How does a nanobody grip a surface where hydrophobic side chains lie among amides, charges and exposed backbone? It has to cover the greasy parts while finding partners for the polar groups it takes away from water. That was the problem posed by our target, a nucleotidyltransferase domain-containing protein from Pseudanabaena cinerea. Every structure and binding outcome here came from computational prediction, not measurement.

Here is the target: MESKVLLQRIKEIVYEIEPTAQIFLYGSRARANARPDSDWDILILVDGVVNPSRRDRLRHQIYEIEWETGEVICSIIRSRQEWNTPRFQQTPFSKSIEKEAILL

And here is the starting nanobody: QVQLVETGGGLVQPGGSLRLSCTASGFTSSTALATWYRQAPGKQRELVAVIFVRTDRRNYTDSVRGRFTISRDNTKNMVYLQMNSLKPEDTAVYYCNVGGSTSWGQGTQVTVSS

Structure prediction before any mutation:
Amino acid sequence: MESKVLLQRIKEIVYEIEPTAQIFLYGSRARANARPDSDWDILILVDGVVNPSRRDRLRHQIYEIEWETGEVICSIIRSRQEWNTPRFQQTPFSKSIEKEAILL
Amino acid sequence: QVQLVETGGGLVQPGGSLRLSCTASGFTSSTALATWYRQAPGKQRELVAVIFVRTDRRNYTDSVRGRFTISRDNTKNMVYLQMNSLKPEDTAVYYCNVGGSTSWGQGTQVTVSS
């Protein structure tokens, strides 16, 4: 499946569940140095508390895309409020996202 | 308590330009992201643009890339959206979000019609 089509599919299914989500591509696919079999690294920021049920609902939809396409999609789902805390902003991951992530 | 006020909307012809402003008050923690969203009649709110405060990196949804520019002024706690080459499909209420606030402002109406 073409990258553009895959990313559009991810956007559509996430927005059906979480209309105000911020969806970012990061990792090797965002740096444009991915191998053909590289994972798709996706960060999803949502409003409010991310409980297990909410996270599992999103991951189930992403799993359906993986099943249909044979691609590996590694998703991280975080609260937008948590992302903006000083504690989280100090992490290497947060800094990496700020450096390289691409809005989908 | 964060208060967000969006201004700068209006009626404009296709091809025109508008500059939206977002003022955030009551905010005391650092901001990692500032974001613009829009909501057209009968549609869900959709992401338009984001700016990463620390790196000044800017990202846009495909439908506005090359036409819209997000920017900020930290000294005034202001976030902007410069909208050029406006199209009828850009008609929506525009909302900002700063610092991951769960509060939304009233938004500012942008109407693009011939």
């Amino acid at each position: 499946m073409e990258s553009k089509v895959l990313l559009q599919r991810i956007k559509e299914i996430v927005y059906e569940i979480e209309p105000t989500a911020q969806i970012f591509l990061y990792g090797s696919r965002a740096r444009a140095n991915a191998r053909p079999d590289s994972d798709w690294d996706i960060l999803i920021l949502v409003d409010g508390v991310v409980n297990p049920s909410r996270r599992d609902r999103l991951r189930h939809q992403i799993y359906e895309i993986e099943w249909e396409t044979g691609e590996v999609i590694c998703s991280i789902i975080r609260s937008r409020q948590e992302w903006n805390t000083p504690r989280f902003q100090q992490t290497p991951f947060s800094k990496s996202i700020e450096k390289e992530a691409i809005l989908l | 308590q964060v208060q967000l006020v969006e201004t700068g909307g209006g009626l404009v012809q296709p091809g025109g330009s508008l500059r939206l402003s977002c003022t955030a008050s009551g905010f005391t923690s650092s901001t990692a992201l500032a974001t613009w969203y829009r909501q057209a009649p009968g549609k869900q709110r959709e992401l338009v643009a984001v700016i990463f405060v620390r790196t000044d990196r800017r990202n846009y949804t495909d439908s506005v890339r090359g036409r819209f520019t997000i920017s900020r002024d930290n000294t005034k706690n202001m976030v902007y959206l410069q909208m050029n080459s406006l199209k009828p499909e850009d008609t929506a209420v525009y909302y900002c979000n700063v610092g991951g606030s769960t509060s939304w402002g009233q938004g500012t109406q942008v109407t693009v019609s011939s």

Residues are numbered sequentially along each chain, without an antibody numbering scheme. In the starting model, the binder's L47, V50 and F52 covered a patch around target F24, I97 and L103. Binder R54, T55 and R57, in CDR2, met the target between Q89 and A101, while CDR1 and CDR3 approached the target helix carrying Q81, W83 and N84. Each step made one mutation in the template, meaning the best design so far.

## Step 1: G99R

The modelled interface after G99R was plausibly less stable. Binder G99, in CDR3, had only grazed target N84, and with arginine there the complex could not be placed reliably. Perhaps a long, charged side chain had no room beside the helix. The starting design remained the template.

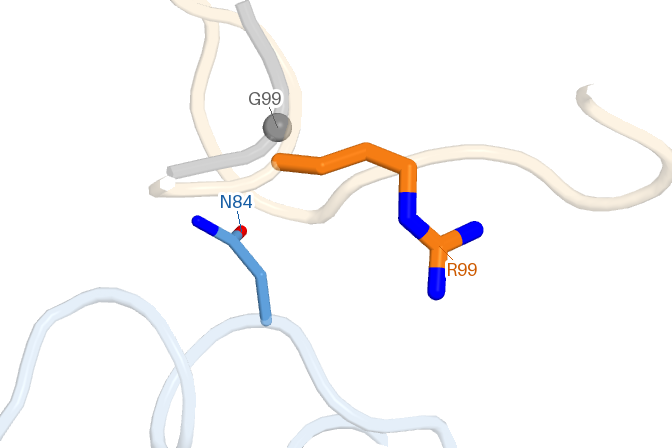
G99R is shown near target N84, with the old side chain in gray, the new one in orange and target residues in blue. These views use one predicted model apiece and draw its polar contacts as dashes; the text follows the consensus of the predictions, so the two can differ.

## Step 2: T35I

Introducing T35I kept the binder's predicted affinity about the same. In CDR1, threonine had hydrogen-bonded to target Q22, and isoleucine, having no hydroxyl, rested against it instead. Elsewhere, binder R57 gained a bond to the backbone of target I97, while some contacts with target P19, T20 and N84 disappeared. The exchanges seemed to balance, and T35 stayed.

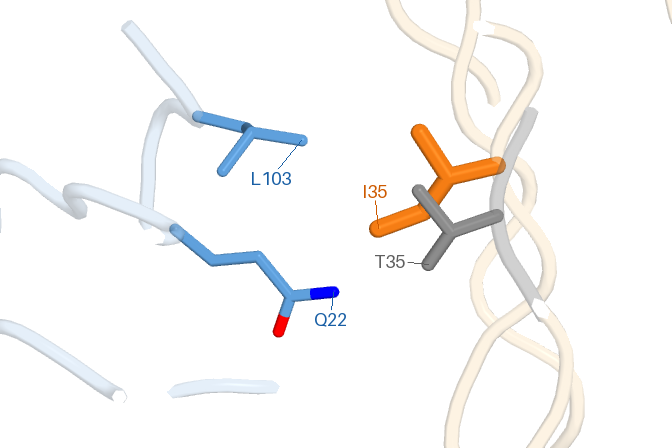
T35I is shown with target Q22 and L103.

## Step 3: L33S

L33S appeared detrimental to predicted binding. This CDR1 leucine had leaned against target W83, and the serine variant gave no dependable binding arrangement. A small polar group was probably a poor substitute for hydrocarbon beside an aromatic ring. The template kept L33.

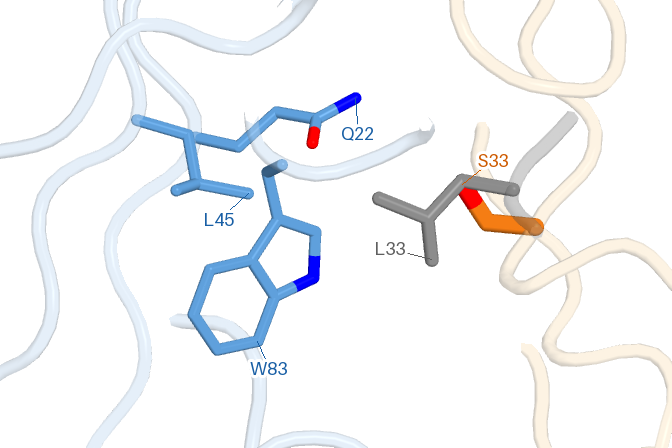
L33S is shown with target Q22, L45 and W83.

## Step 4: A32E

With A32E in place, predicted binding fell sharply. Binder A32, in CDR1, had nestled against target N84 and Q89, its backbone hydrogen-bonded to N84. The variant gave no trustworthy complex to inspect, but glutamate may have been too large, or repelled by nearby target E98. It was dropped.

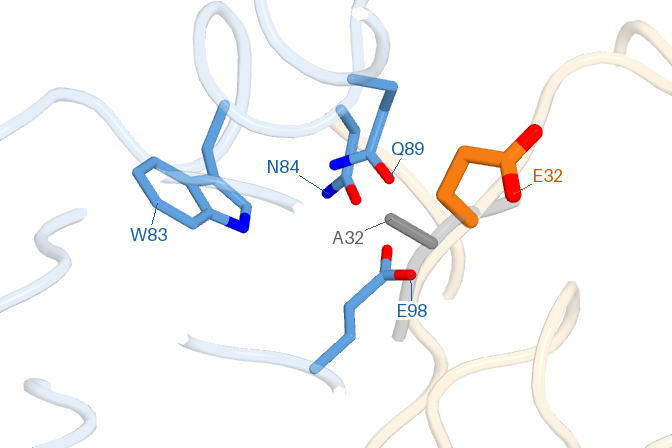
A32E is shown among target W83, N84, Q89 and E98.

## Step 5: R54F

The computed verdict on R54F was greatly reduced binding. Consider what this CDR2 arginine had been doing: it hydrogen-bonded to the side chain and backbone of target Q89, formed a salt bridge with target E98, and lay against both. A phenyl ring offers neither the charge nor the hydrogen-bond donors, which likely explains why no convincing complex emerged. R54 stayed.

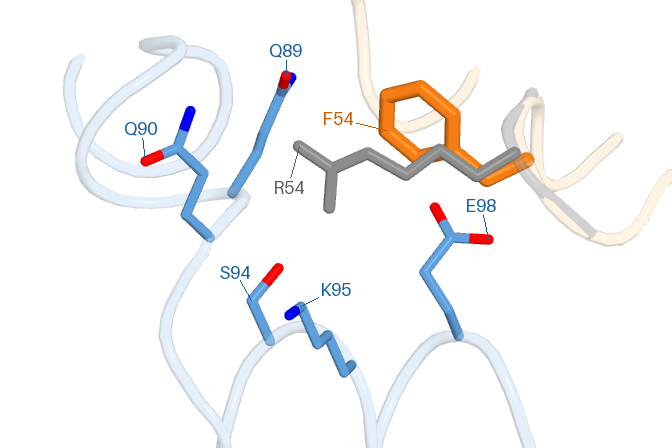
R54F is shown with target Q89, S94, K95 and E98.

## Step 6: L33M

Computed against the template, L33M came out flat for binding. Leucine's contact with target W83 gave way to a hydrogen bond from the methionine backbone to target N84, and some packing against target T20, I97 and E98 was lost. Methionine may have been tolerated where serine was not because it remained hydrophobic and similar in size to leucine. It was not adopted.

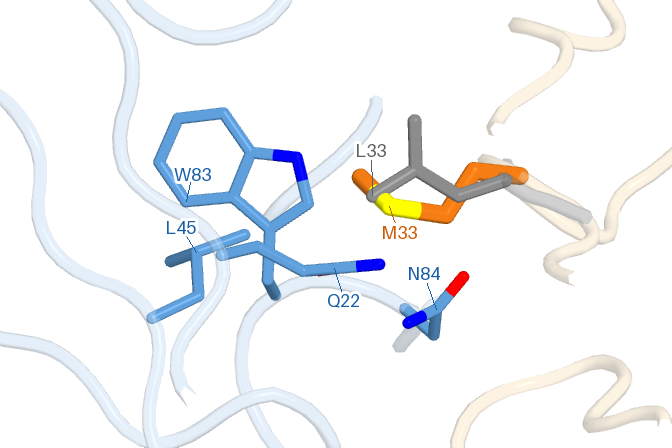
L33M is shown among target Q22, L45, W83 and N84.

## Step 7: G100S

The modelled interface after G100S was plausibly more stable. In CDR3, the glycine backbone had hydrogen-bonded to target Q81, whereas serine packed against that residue. Around it, new hydrogen bonds appeared: from the backbones of binder G99 and S101 to target N84 and Q81, respectively, and from binder Y37 to target Q22.

Glycine leaves a backbone unusually free, so adding a side chain may have settled the loop into a shape suited to the target helix. G100S entered the template.

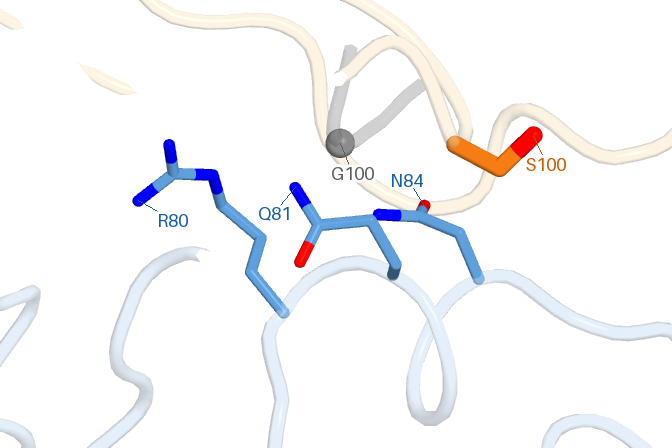
G100S is shown beside target R80, Q81 and N84.

## Step 8: A32S

Introducing A32S left the predicted affinity essentially where it was. Serine preserved the backbone bond to target N84 and the contact with target Q89, and added another hydrogen bond to N84. A hydroxyl must give up water to make such a bond, so the net gain may have been negligible. The template kept A32.

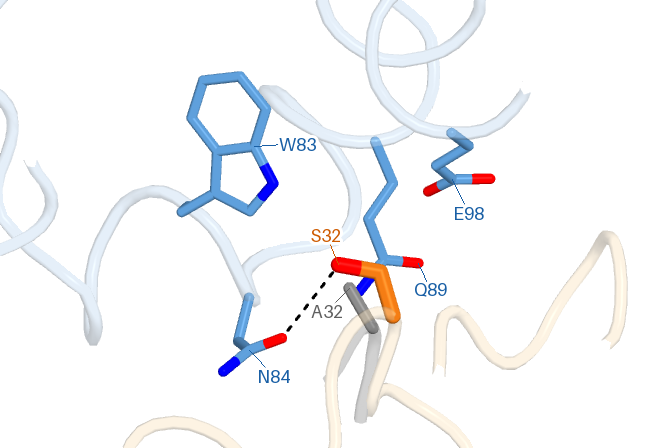
A32S is shown among target W83, N84, Q89 and E98.

## Step 9: R57N

R57N appeared strongly beneficial to predicted binding. This CDR2 arginine had stretched along target K99 and E100, hydrogen-bonding to the target backbone at K99 and A101. Asparagine bonded to that backbone at E98 and A101, and binder T55 now rested against target K99. Binder R54 and S100 lost their packing against target E98 and Q81, respectively.

Why might the shorter residue have helped? A compact amide can pair with backbone groups without immobilizing a long side chain, and it puts no positive charge beside the target's lysine. R57N joined G100S in the template.

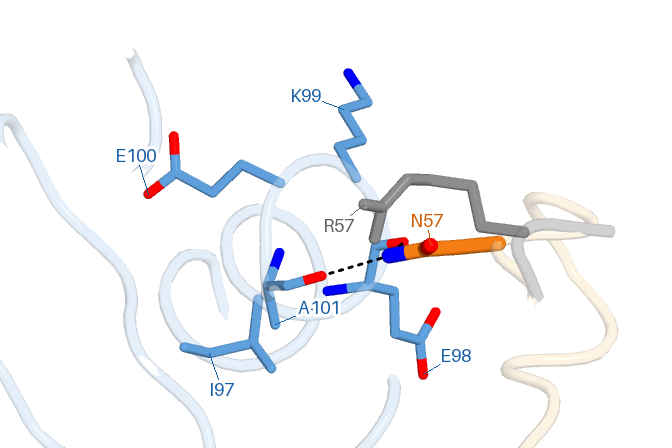
R57N is shown along target I97 through A101.

## Step 10: V50I

With V50I in place, predicted binding fell. Binder V50, in CDR2, had sat against target F24 and L103, and isoleucine kept both partners while also reaching target Q22. The contacts alone did not explain the decline, though the extra carbon may have crowded a snug fit. V50 stayed.

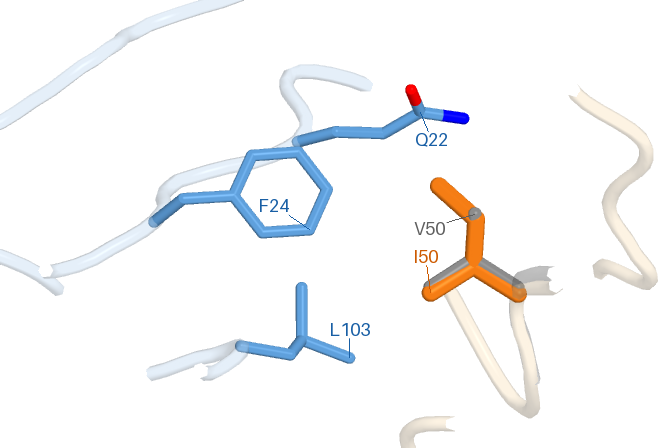
V50I is shown with target Q22, F24 and L103.

## Step 11: N57L

The computed verdict on N57L was reduced binding. Asparagine's hydrogen bonds to the target backbone at E98 and A101 were replaced by simple packing against A101. Binder V50 also traded target F24 and L103 for Q22. Leucine roughly resembles asparagine in shape, which suggested that the polar amide mattered. The template kept N57.

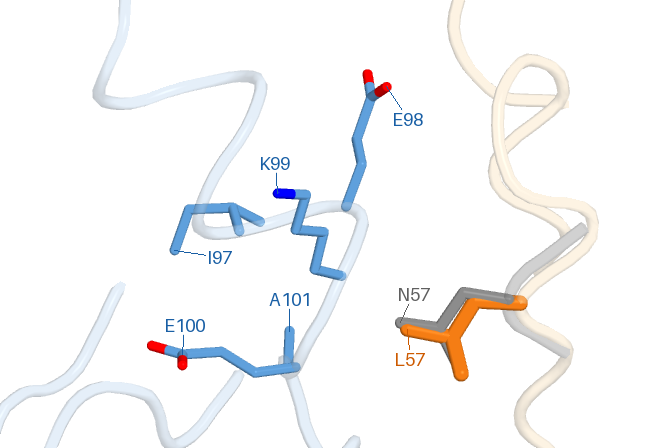
N57L is shown along target I97 through A101.

## Step 12: G99S

Computed against the template, G99S came out positive for binding. Glycine had merely brushed target R80, Q81 and N84. Serine packed against R80 and N84, hydrogen-bonded to N84, and bonded through its backbone to Q81.

The neighbours adjusted too. Binder A32 shifted its packing from target Q89 to N84, binder L33 reached target L45 while losing a backbone bond to N84, and binder R54 gained a hydrogen bond to target S94. Recall that arginine had fared worse here, on an earlier template: this space apparently suited something small and polar. G99S was carried forward.

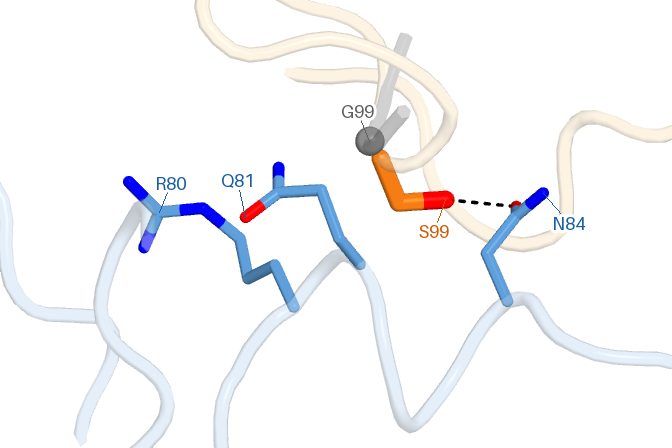
G99S is shown beside target R80, Q81 and N84.

## Step 13: S100A

The modelled interface after S100A was plausibly as stable as before. By now binder S100 made only glancing contact with target N84, and alanine did the same. The hydroxyl therefore seemed dispensable, consistent with the earlier gain having come from replacing a flexible glycine. S100 stayed.

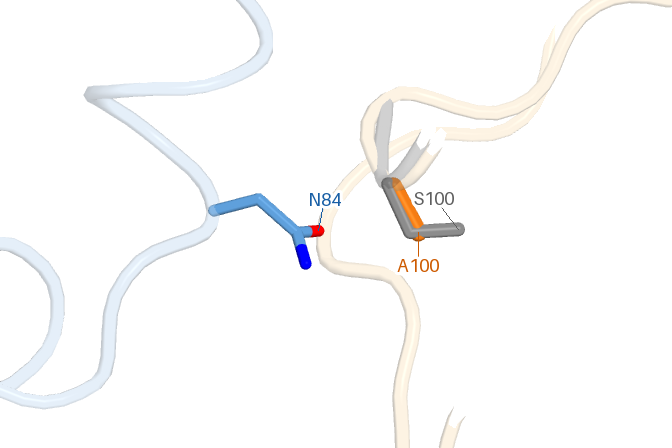
S100A is shown near target N84.

## Step 14: A32S

Introducing A32S into this newer template again kept the predicted affinity level. Serine retained the backbone bond to target N84, exchanged packing there for another hydrogen bond, and touched target Q89. Next door, binder L33 moved from target L45 and W83 to R80. Once more an added bond brought no evident advantage, and A32 remained.

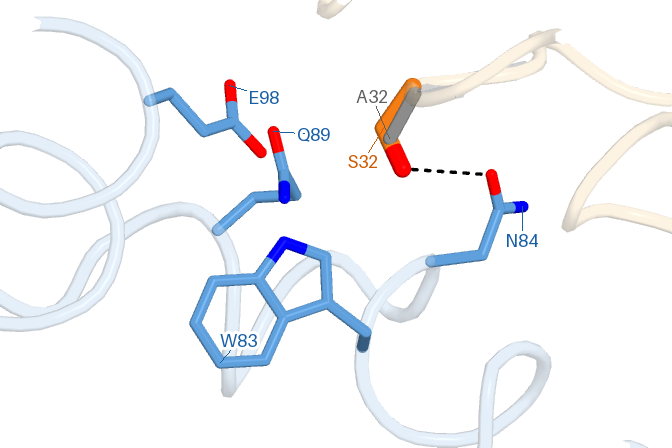
A32S is shown with target W83, N84, Q89 and E98.

## Step 15: V50W

V50W appeared severely detrimental to predicted binding. Where valine had covered target F24 and L103, tryptophan lay against I102 and L103. Binder L33 also came away from target L45 and W83, and binder Y37 lost its bond to target Q22. Such scattered losses suggested that the bulky ring had displaced the binder, in keeping with the crowding suspected for isoleucine. It was rejected.

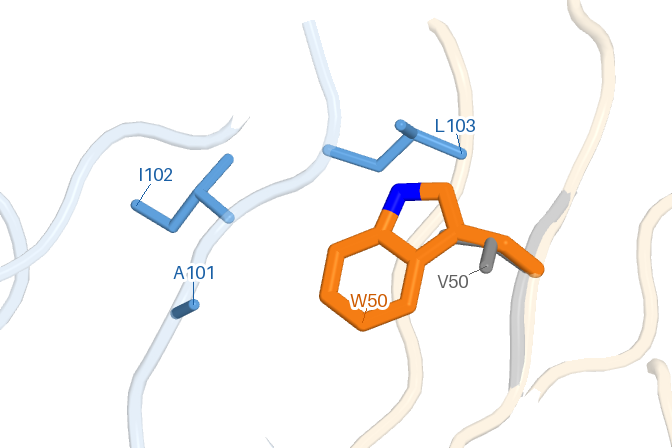
V50W is shown with target A101, I102 and L103, the old binder laid onto the new pose.

## Step 16: N57D

With N57D in place, predicted binding fell steeply. Asparagine had bonded to the target backbone at E98 and A101, but aspartate yielded no reliable complex. Although nearly identical in size, its side chain cannot donate hydrogen bonds to backbone carbonyls, and it would bring negative charge near target E98 and E100. Either could have contributed. N57 stayed.

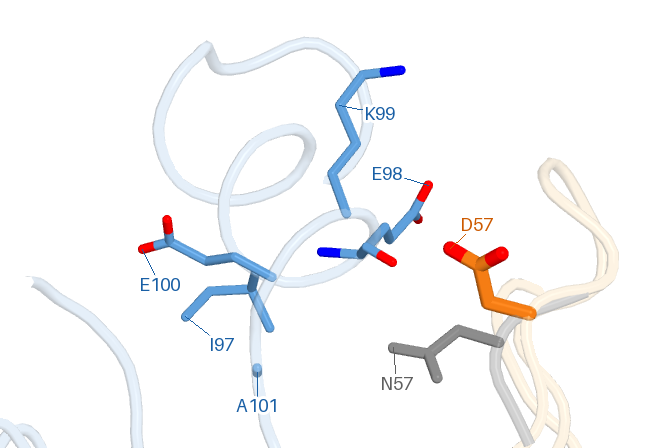
N57D is shown along target I97 through A101.

## Step 17: L33K

The computed verdict on L33K was greatly reduced binding. Leucine had been tucked against target L45 and W83, and the lysine variant could not be positioned with confidence. Burying a charge against those hydrophobic residues was probably costly, which fitted the earlier tolerance of methionine and the loss with serine. The template was unchanged.

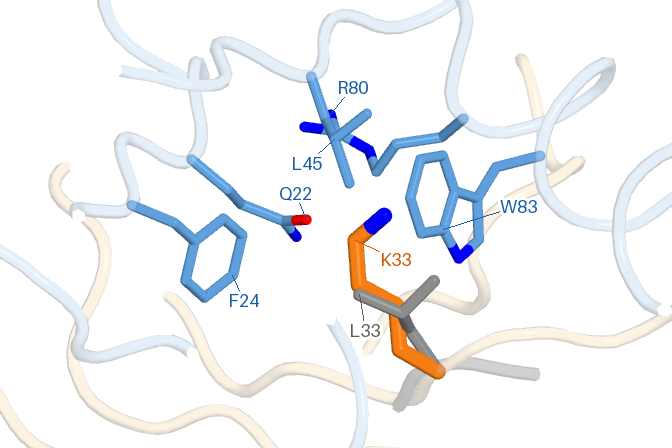
L33K is shown with target Q22, F24, L45, R80 and W83, the variant laid onto the earlier design's pose.

## What this target wants

The best design overall carried R57N+G99S+G100S. Its predicted binding was far better than that of the starting nanobody, and its interface was modelled with confidence.

Here is its sequence: QVQLVETGGGLVQPGGSLRLSCTASGFTSSTALATWYRQAPGKQRELVAVIFVRTDNRNYTDSVRGRFTISRDNTKNMVYLQMNSLKPEDTAVYYCNVSSSTSWGQGTQVTVSS

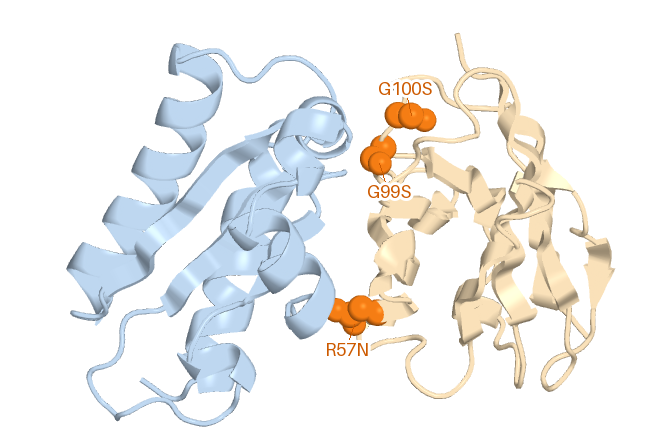
The final complex is shown with the target in pale blue, the binder in pale orange and the side chains of R57N+G99S+G100S as orange spheres.

The predictions favored moderately sized hydrophobic side chains on the target's greasy patches. That meant valine at binder position 50, against target F24 and L103, and leucine at binder position 33, against target L45 and W83, with methionine tolerated there.

On the polar surfaces, they favored arginine at binder position 54 for target Q89 and E98, and a short, neutral amide at position 57 for the target's exposed backbone. Beside the target helix bearing Q81 and N84, they preferred small binder residues: serine at 99, and serine or alanine at 32 and 100. Binder Y37, L47, F52, T55 and N59 also carried the modelled interface, but were never varied.

Finally, the predictions argued against extra bulk at binder position 50, polar or charged residues at 33, glutamate at 32, phenylalanine at 54 and arginine at 99. At 57, asparagine was favored over arginine and even over its look-alikes, leucine and aspartate.